Designing a minibinder against the sigma factor SigD

This site on SigD, an ECF RNA polymerase sigma factor from Nocardiaceae, posed a problem of mixed chemistry. Its helices carried leucines, valines and methionines among arginines and acidic residues, so a binder had to cover greasy surface without stranding charges away from water. The structures here were computed, and every gain or loss in binding was likewise a prediction, not a measurement.

Target sequence: MSTSMDTLEDVVPRAVAGDRAALERVLVLIQPPIRRYCASRIGNLDVAADDVVQDVCLALVTAIPKYRDMGKPFMAFVYGIAAHKLADAGRRSALRQTFSTAELPEEVSGEDGPEQVALGDELRSHAQALMNTLPPKYSKIILMRVVWGLTAPQTGEALGMTAGAVRVAQHRAMNMLRAELSNFSLLAARTAA

Starting 81-residue minibinder: MKLSPEGRETLREIARRLGDGTAVGKVINRILDKPDDEVDIDDLYELDYALDKYFEKEGISVADQRAIRLLLTIAFNLVPD

In silico complex, binder last:
């Protein structure tokens, strides 16, 4: 009978603390669910699920010390990494498929995809208007934390603030943005009129 | 997940603008059909993936991609720790 509980609950705290054997065990335990997750999302991508899983494992080695169990399951943290790696792999696969044409898709031709016009300035203008309701310090924190993905310590270092102060300011800024979202309903004109 | 009525309206508008028939539009509308206590993190990860595929396929500018992700972050109250 197995005498060790080799579950994620048992090994993750030790892996976060730097225990290499625990980290190796975490990497073994996450692969089956991550492979299933990746396979269900890959579809027609010219990408092997095993390659994405390997990328996730590599990223997790450096990311796991940053994991904080603040009401977020460890697997949600791992799935976040996997989603990003799948997106990156999808972009690389599409680029390889166009390699034979020697073209890189970009804002080259404004040939009018009807969908792109519909997406256009309204969503961007709305997002900018919301950010404009914030004092500059708060908007900078939101950009660094939310858009650029910097950690609270990294953001604090850039802004001359403690990580704790960044988190407090970020929370306040998000509350201000959510309040403005309720005032800024995109559909208010459709229903209130 | 915390998805206020205003957040739901924002998601609905995003889905309409991206196209309700697109893969990403269908993901958003599936989320909108759920009660708040049934929206889970896998829904958000699926949406993030579908967005990236849509952005790449349609050649969406980085500025528009960031705007959409910001609006979604606000709507879902996604605050990284």
């Amino acid at each position: 009978m197995s005498t060790s509980m080799d579950t994620l609950e048992d090994v993750v705290p030790r892996a976060v603390a730097g225990d290499r054997a625990a980290l190796e065990r975490v990497l073994v335990l996450i692969q089956p669910p991550i492979r299933r997750y990746c396979a269900s999302r890959i579809g027609n991508l010219d990408v092997a699920a095993d390659d994405v899983v390997q990328d996730v494992c590599l990223a997790l080695v450096t990311a796991i010390p940053k994991y904080r169990d603040m009401g977020k399951p460890f697997m949600a943290f791992v799935y976040g990494i996997a989603a990003h790696k799948l997106a990156d792999a999808g972009r690389r696969s599409a680029l390889r498929q166009t390699f034979s044409t020697a073209e890189l898709p970009e804002e080259v031709s404004g040939e009018d995809g009807p969908e792109q016009v519909a997406l256009g300035d309204e969503l961007r203008s709305h997002a900018q208007a919301l950010m404009n309701t914030l004092p500059p310090k708060y908007s900078k924190i939101i950009l660094m934390r939310v858009v650029w993905g910097l950690t609270a310590p990294q953001t604090g270092e850039a802004l001359g603030m403690t990580a704790g102060a960044v988190r407090v300011a970020q929370h306040r800024a998000m509350n201000m943005l959510r309040a403005e979202l309720s005032n800024f309903s995109l559909l208010a004109a459709r229903t209130a009129a | 997940m915390k998805l206020s009525p205003e957040g739901r309206e924002t998601l609905r508008e995003i889905a309409r603008r991206l196209g309700d028939g697109t893969a990403v539009g269908k993901v958003i509308n599936r989320i909108l059909d759920k009660p708040d206590d049934e929206v889970d993190i896998d829904d958000l990860y699926e949406l993030d993936y579908a967005l990236d595929k849509y952005f790449e396929k349609e050649g969406i500018s980085v500025a528009d991609q960031r705007a959409i992700r910001l609006l979604l972050t606000i709507a879902f109250n996604l605050v990284p720790d």

At the outset, the binder's fourth helix laid Leu70 against target Met131, Leu71 against target Leu123 and Ala127, and Ile74 against target Leu177, Arg178 and Leu181. Each variant was made from the best design so far, called the reference, and compared with it.

1. The D42E/E56Y/D64N variant was predicted to gain affinity, and it became the reference. Binder Asn64 gave up aspartate's salt bridge to target Arg124, resting against that residue and Gly120 instead. The longer binder Glu42 reached target Lys72, and binder Tyr56 met target Arg36 where glutamate had lacked a steady partner. The pose also shifted, so no single change could take the credit.

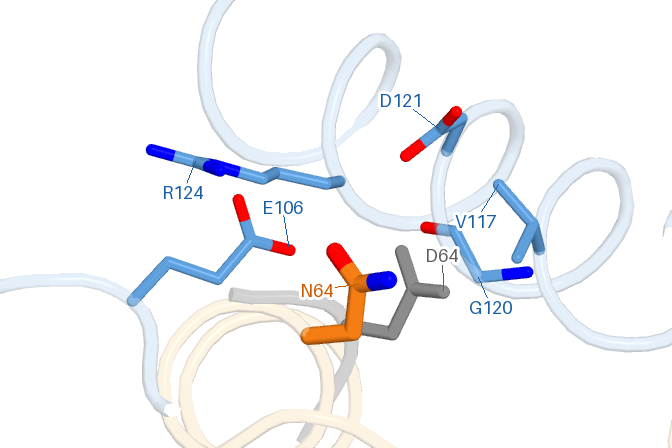
D64N, with the old binder laid onto the new pose, showing the old side chain in gray, the new in orange, and target residues including Gly120, Asp121 and Arg124 in blue. The close-ups each come from a single predicted structure, whose polar contacts are dashed; the text follows the consensus of the predictions, so the two can differ.

2. For E13S/Y56D, the computed effect on binding was a large increase, and both changes were kept. Binder Ser13 only grazed target Phe184 and Ala188, as glutamate had, while binder Asp56 lost tyrosine's contact with target Arg36. The benefit may have been indirect: binder Asp52 switched its salt bridge from target Arg36 to Arg41, and binder Tyr45 and Leu70 picked up target Tyr79 and Val147, respectively.

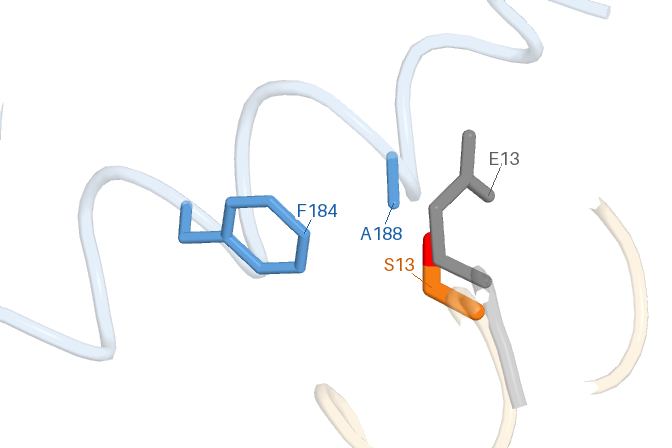
E13S beside target Phe184 and Ala188.

3. E9R/K53E was expected to leave the binder about as able to bind as before, so the reference stood. Binder Glu53 formed a new salt bridge with target Arg36, while binder Arg9 lost glutamate's contact with target Ser185. The two effects may have cancelled, or neither may have mattered much.

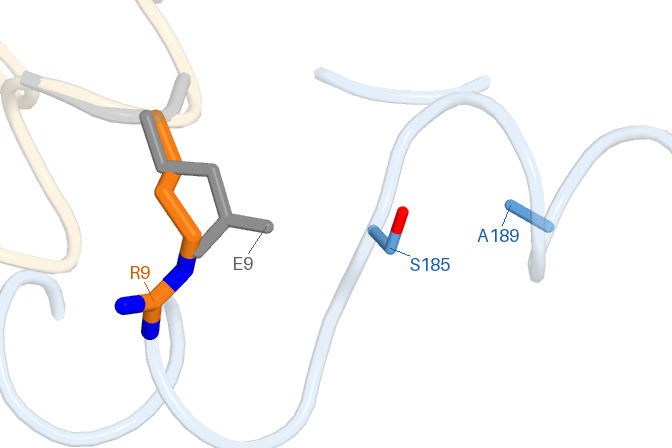
E9R with target Ser185 and Ala189.

4. The E9T/L70I/I74V variant was predicted to lose much affinity and was dropped. Binder Leu70 had touched target Met131, Val146 and Val147, but isoleucine held only Met131. Binder Val74 added target Met174 and Arg178 in a shifted pose, and binder Thr9 drew back from target Ser185. Isoleucine branches closer to the backbone than leucine, which may have spoiled the fit.

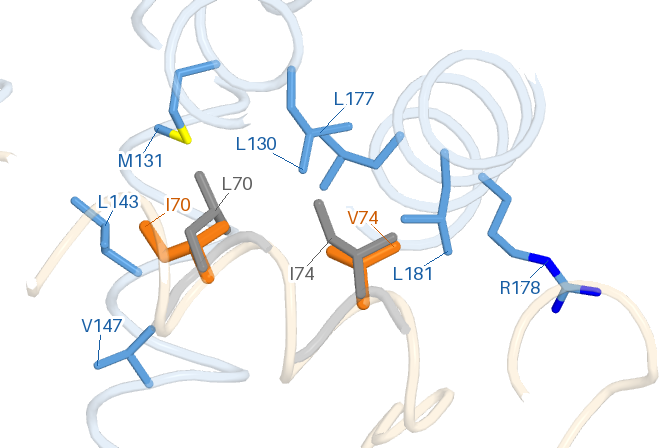
I74V and L70I among target residues including Met131, Val147, Leu177 and Leu181.

5. Modelled binding increased with L18F/Y54F/N77G, which became the reference. Binder Phe18 kept leucine's contact with target Leu119 and extended to Leu123. Binder Phe54 settled against target Gln116, whereas tyrosine had only brushed target Leu119, and binder Gly77 gave up most of asparagine's contact with target Arg178. Better cover of the two target leucines was a plausible reason, though no change was tested alone.

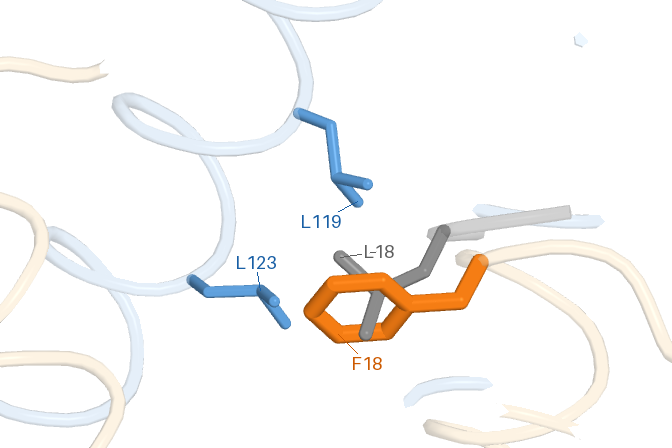
L18F with target Leu119 and Leu123.

6. D48W/F54Y/A63I was expected to leave the binder far less able to bind and was set aside. The variant could not be placed reliably, so its contacts were unknown. In the reference, binder Asp48 had paired with target Arg41, while binder Phe54 and Ala63 touched target Gln116 and Pro105, respectively. Replacing a small, paired acid with bulky tryptophan was one possible cause.

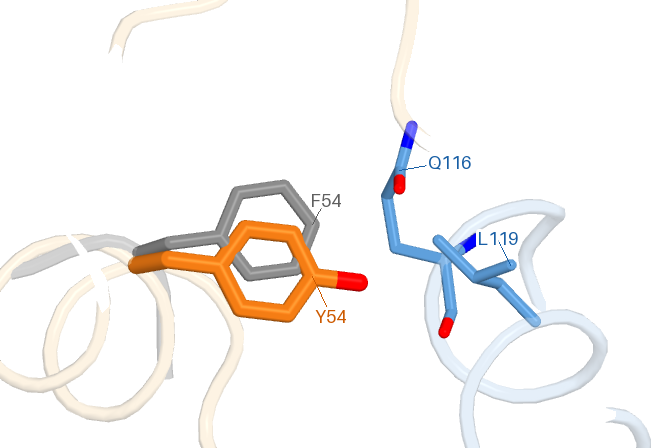
F54Y, with the variant laid onto the earlier design's pose, near target Gln116 and Leu119.

7. The E6R/E46K/A75I variant lost a great deal of predicted affinity. Binder Glu46 had rested on target Lys72 and Pro73, and lysine held neither, perhaps because like charges repelled. The pose moved, and binder Asp43 lost its salt bridge to that same target lysine. Binder Arg6 kept target Ser182 but lost Leu181, and new contacts from binder Ile75 to target Arg178 and Leu181 did not compensate.

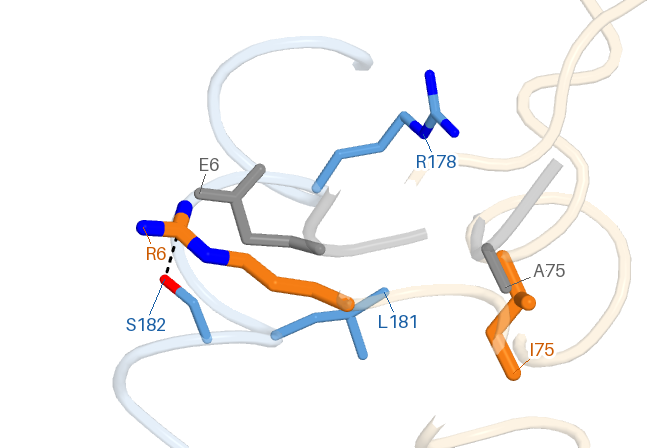
E6R and A75I with target Arg178, Leu181 and Ser182.

8. For R16Y/D48R/L70M, the computed result was a large decrease in binding. Reversing the charge at binder position 48 removed the salt bridge to target Arg41 and the contact with Tyr79. In a shifted pose, binder Met70 kept target Met131 and added Ala127 but left Leu104, Val146 and Val147. Either loss could have mattered, while binder position 16 had no steady partner before or after.

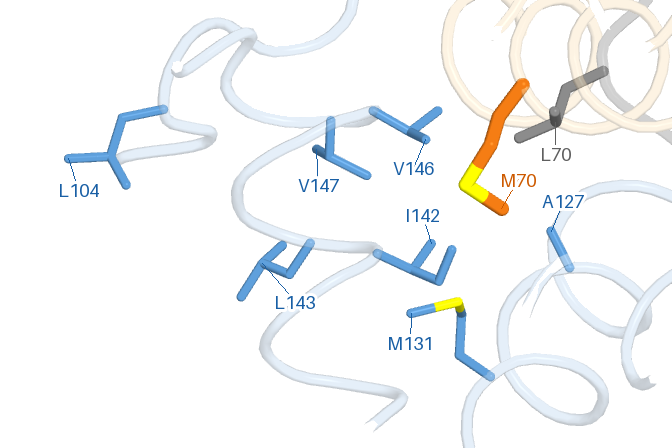
L70M among target residues including Leu104, Met131, Val146 and Val147.

9. Y45F/F54Q/V62I left the binder far less able to bind, by prediction. Binder Phe45 retained tyrosine's contacts and added target Ala76, and binder Ile62 lost only a glancing touch on target Ser40. Binder Gln54, however, let go of target Gln116, while binder Arg17 lost its bridge to target Glu122 and binder Phe18 left both target leucines. The ring at position 54 may have helped support this patch.

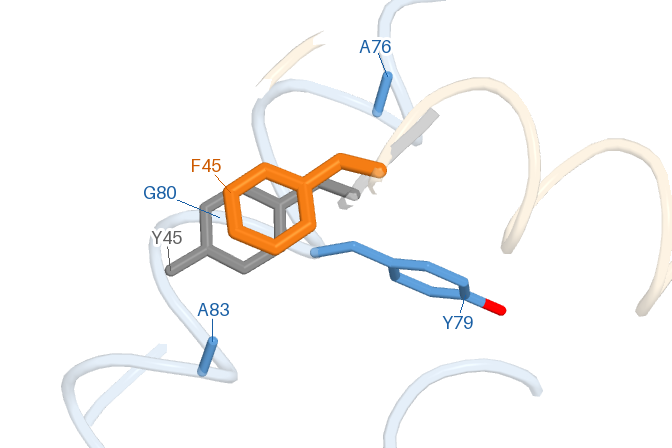
Y45F with target Ala76, Tyr79, Gly80 and Ala83.

10. The E46N/I68L/L70K variant was predicted to lose affinity heavily, and no dependable pose emerged. Binder Leu70 had sat among target Leu104, Met131, Val146 and Val147, where burying a charged lysine would probably be costly. The changes also removed the binder's acid at position 46, beside target Lys72, and reshaped its residue 68, which had touched target Leu123.

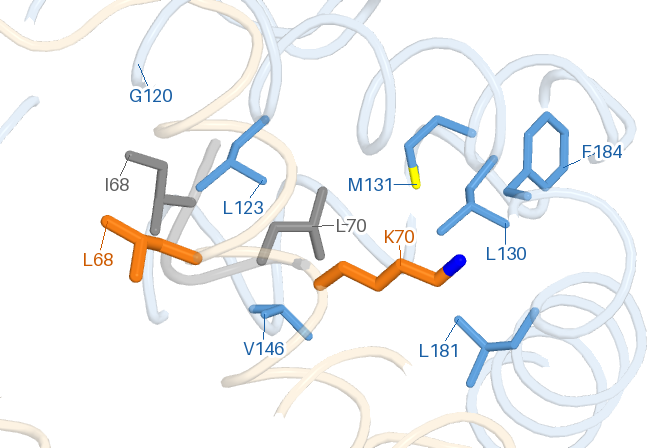
L70K and I68L, with the variant laid onto the earlier design's pose, near target residues including Leu123, Met131 and Val146.

11. Computed binding fell sharply with R17K/E58A/R66E. Binder Arg66 had hydrogen-bonded to the backbone of target Ser40 and lain against Val147 and Trp148, whereas glutamate merely skimmed Val147 in a shifted pose. Binder Lys17 kept the salt bridge to target Glu122 but lost Leu119, and binder Ala58 still touched target Gln116. Both arginines seemed to offer useful packing surface as well as charge.

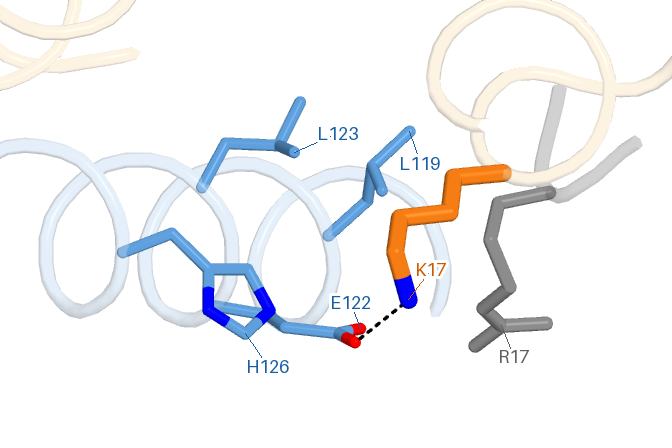
R17K with target Leu119, Glu122, Leu123 and His126.

12. G7Q/R16Q/E58R was expected to make a much weaker binder. Binder Gln7 reached target Arg178, where glycine had only grazed Leu181, and binder position 16 still lacked a partner. Binder Arg58 touched target Gln116 as glutamate had, but binder Phe54 lost its own contact there. These modest differences did not explain so large a drop.

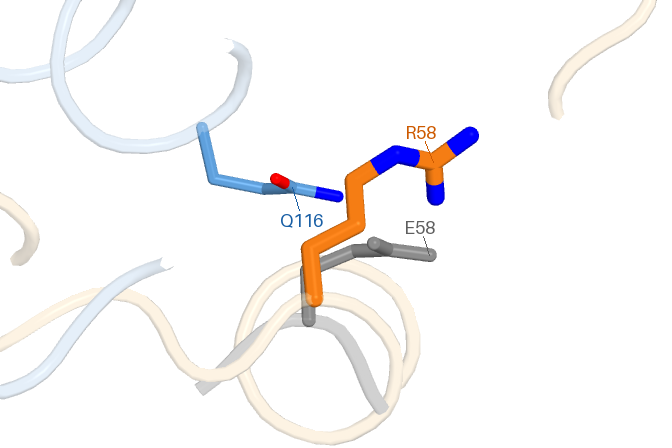
E58R beside target Gln116.

13. The F54L/E58Y/L78I variant was predicted to give up much of the reference's affinity. Binder Leu54 scarcely reached target Gln116, which phenylalanine had leaned on, while binder Tyr58 maintained contact with it. Binder position 78 stayed at the fringe of target Met174. Losing the ring at 54 or the acid at 58 may have mattered, though the contacts offered little explanation.

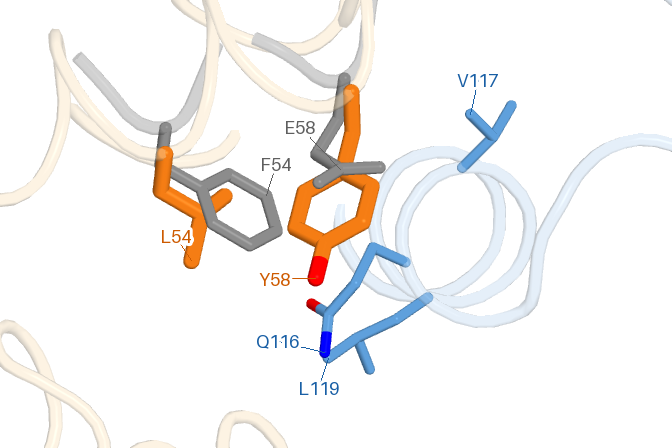
E58Y and F54L with target Gln116, Val117 and Leu119.

14. For E42R/I74V/D81T, the modelled effect was a steep decrease in binding. Binder Val74 still touched target Leu177 and Leu181, and binder Thr81 preserved the backbone hydrogen bonds to target Arg145 and Arg167. Binder Arg42 lay against target Lys72, which glutamate had only brushed, and binder Asp52 lost its bridge to target Arg41. Removing acids near basic target residues may have hurt, as may valine's smaller volume.

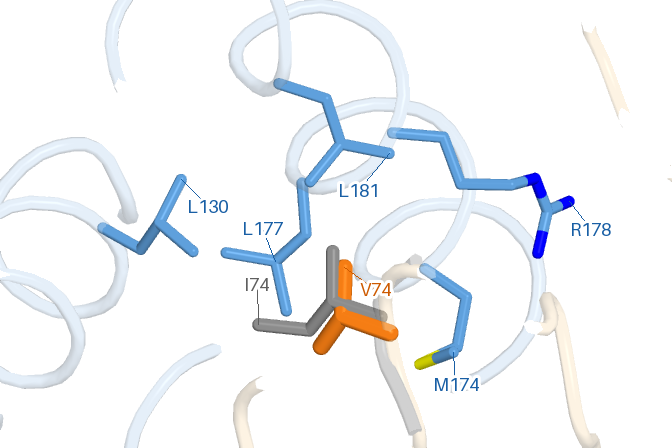
I74V among target Leu130, Met174, Leu177, Arg178 and Leu181.

15. I60V/R66L/L70F was expected to leave the binder less able to bind. Binder Phe70 lost target Leu104 but spread onto Ala127, Leu130, Ile142 and Leu177. Binder Leu66 kept target Val147 and Trp148 without arginine's hydrogen bond, and binder Val60 lost target Gln116. The pose shifted and binder Tyr45 left target Tyr79 and Ala83, suggesting that broader local packing came at a price elsewhere.

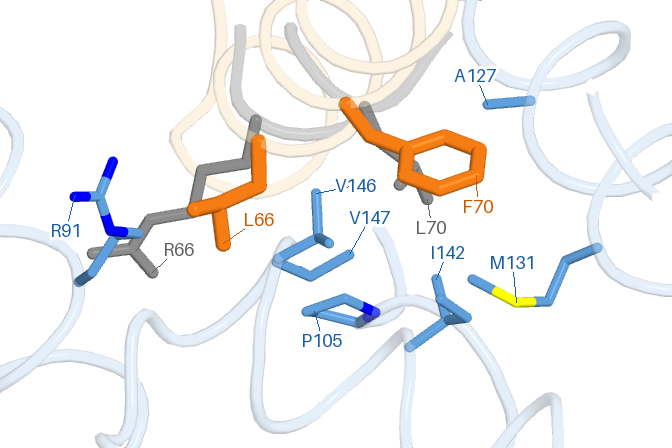
L70F and R66L with target residues including Pro105, Met131, Ile142 and Val147.

16. The E58H/L71F variant showed a large loss of predicted affinity. Binder Leu71 had touched target Leu123, and phenylalanine added His126, Ala127, Leu130, Leu181 and Phe184. Binder His58 stayed on target Gln116, but binder Asp52 lost its bonds to target Arg41 and Tyr79. The larger ring may have disturbed those distant pairs, although its effect could not be separated from that of losing binder Glu58.

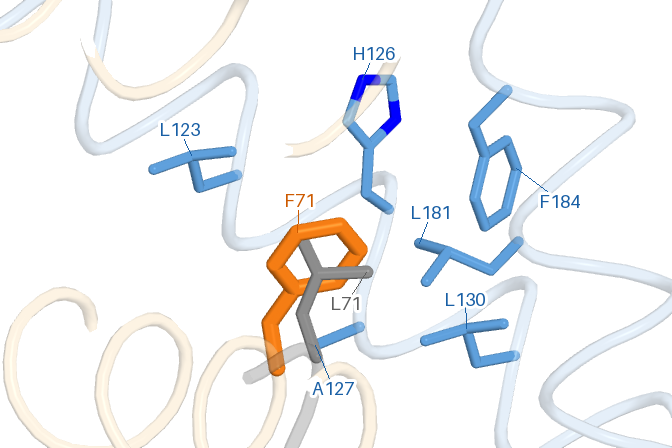
L71F among target Leu123, His126, Ala127, Leu130, Leu181 and Phe184.

The best design was variant 5, which carried E13S/L18F/D42E/Y54F/E56D/D64N/N77G relative to the start. It was predicted to bind far better than the starting design, with a confidently modelled interface.

Final sequence: MKLSPEGRETLRSIARRFGDGTAVGKVINRILDKPDDEVDIEDLYELDYALDKFFDKEGISVANQRAIRLLLTIAFGLVPD

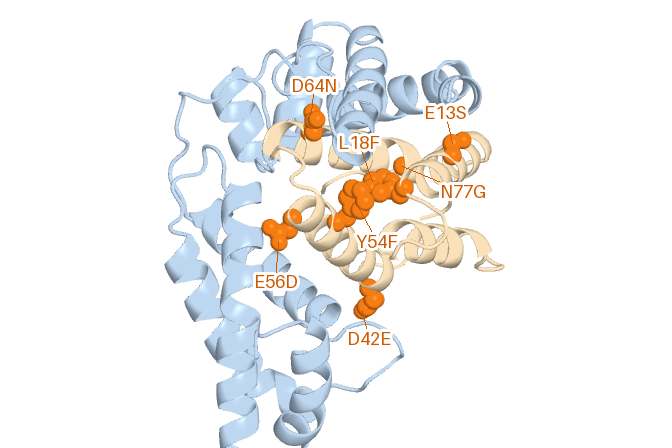
The final complex, with the target in pale blue, the binder in pale orange and side chains that differ from the start as orange spheres.

The predictions favored a binder with medium-sized aliphatic side chains on its fourth helix: Leu70 against target Met131, Val146 and Val147, Ile68 and Leu71 against target Leu123, and Ile74 against target Leu177 and Leu181. They favored aromatic rings at binder positions 18, 45 and 54, facing target Leu119, Tyr79 and Gln116, respectively. Binder Arg17 and Arg66 combined packing with polar bonds, and the binder's tail made backbone hydrogen bonds to target Arg145, Arg167 and Gln170.

Along the third helix, the predictions favored acids: binder Asp43 and Glu46 near target Lys72, binder Asp48 and Asp52 at target Arg41, and binder Asp56 at target Arg36. Every variant that replaced binder Glu58 also fared much worse, for no clear structural reason. Because changes always came in groups, these preferences remained inferences. With that caution, the predictions argued against positive charges at binder positions 42, 46 and 48, any of the tested substitutes for its Leu70, valine at 74, and larger rings at 70 or 71, which touched more of the target while contacts elsewhere were lost.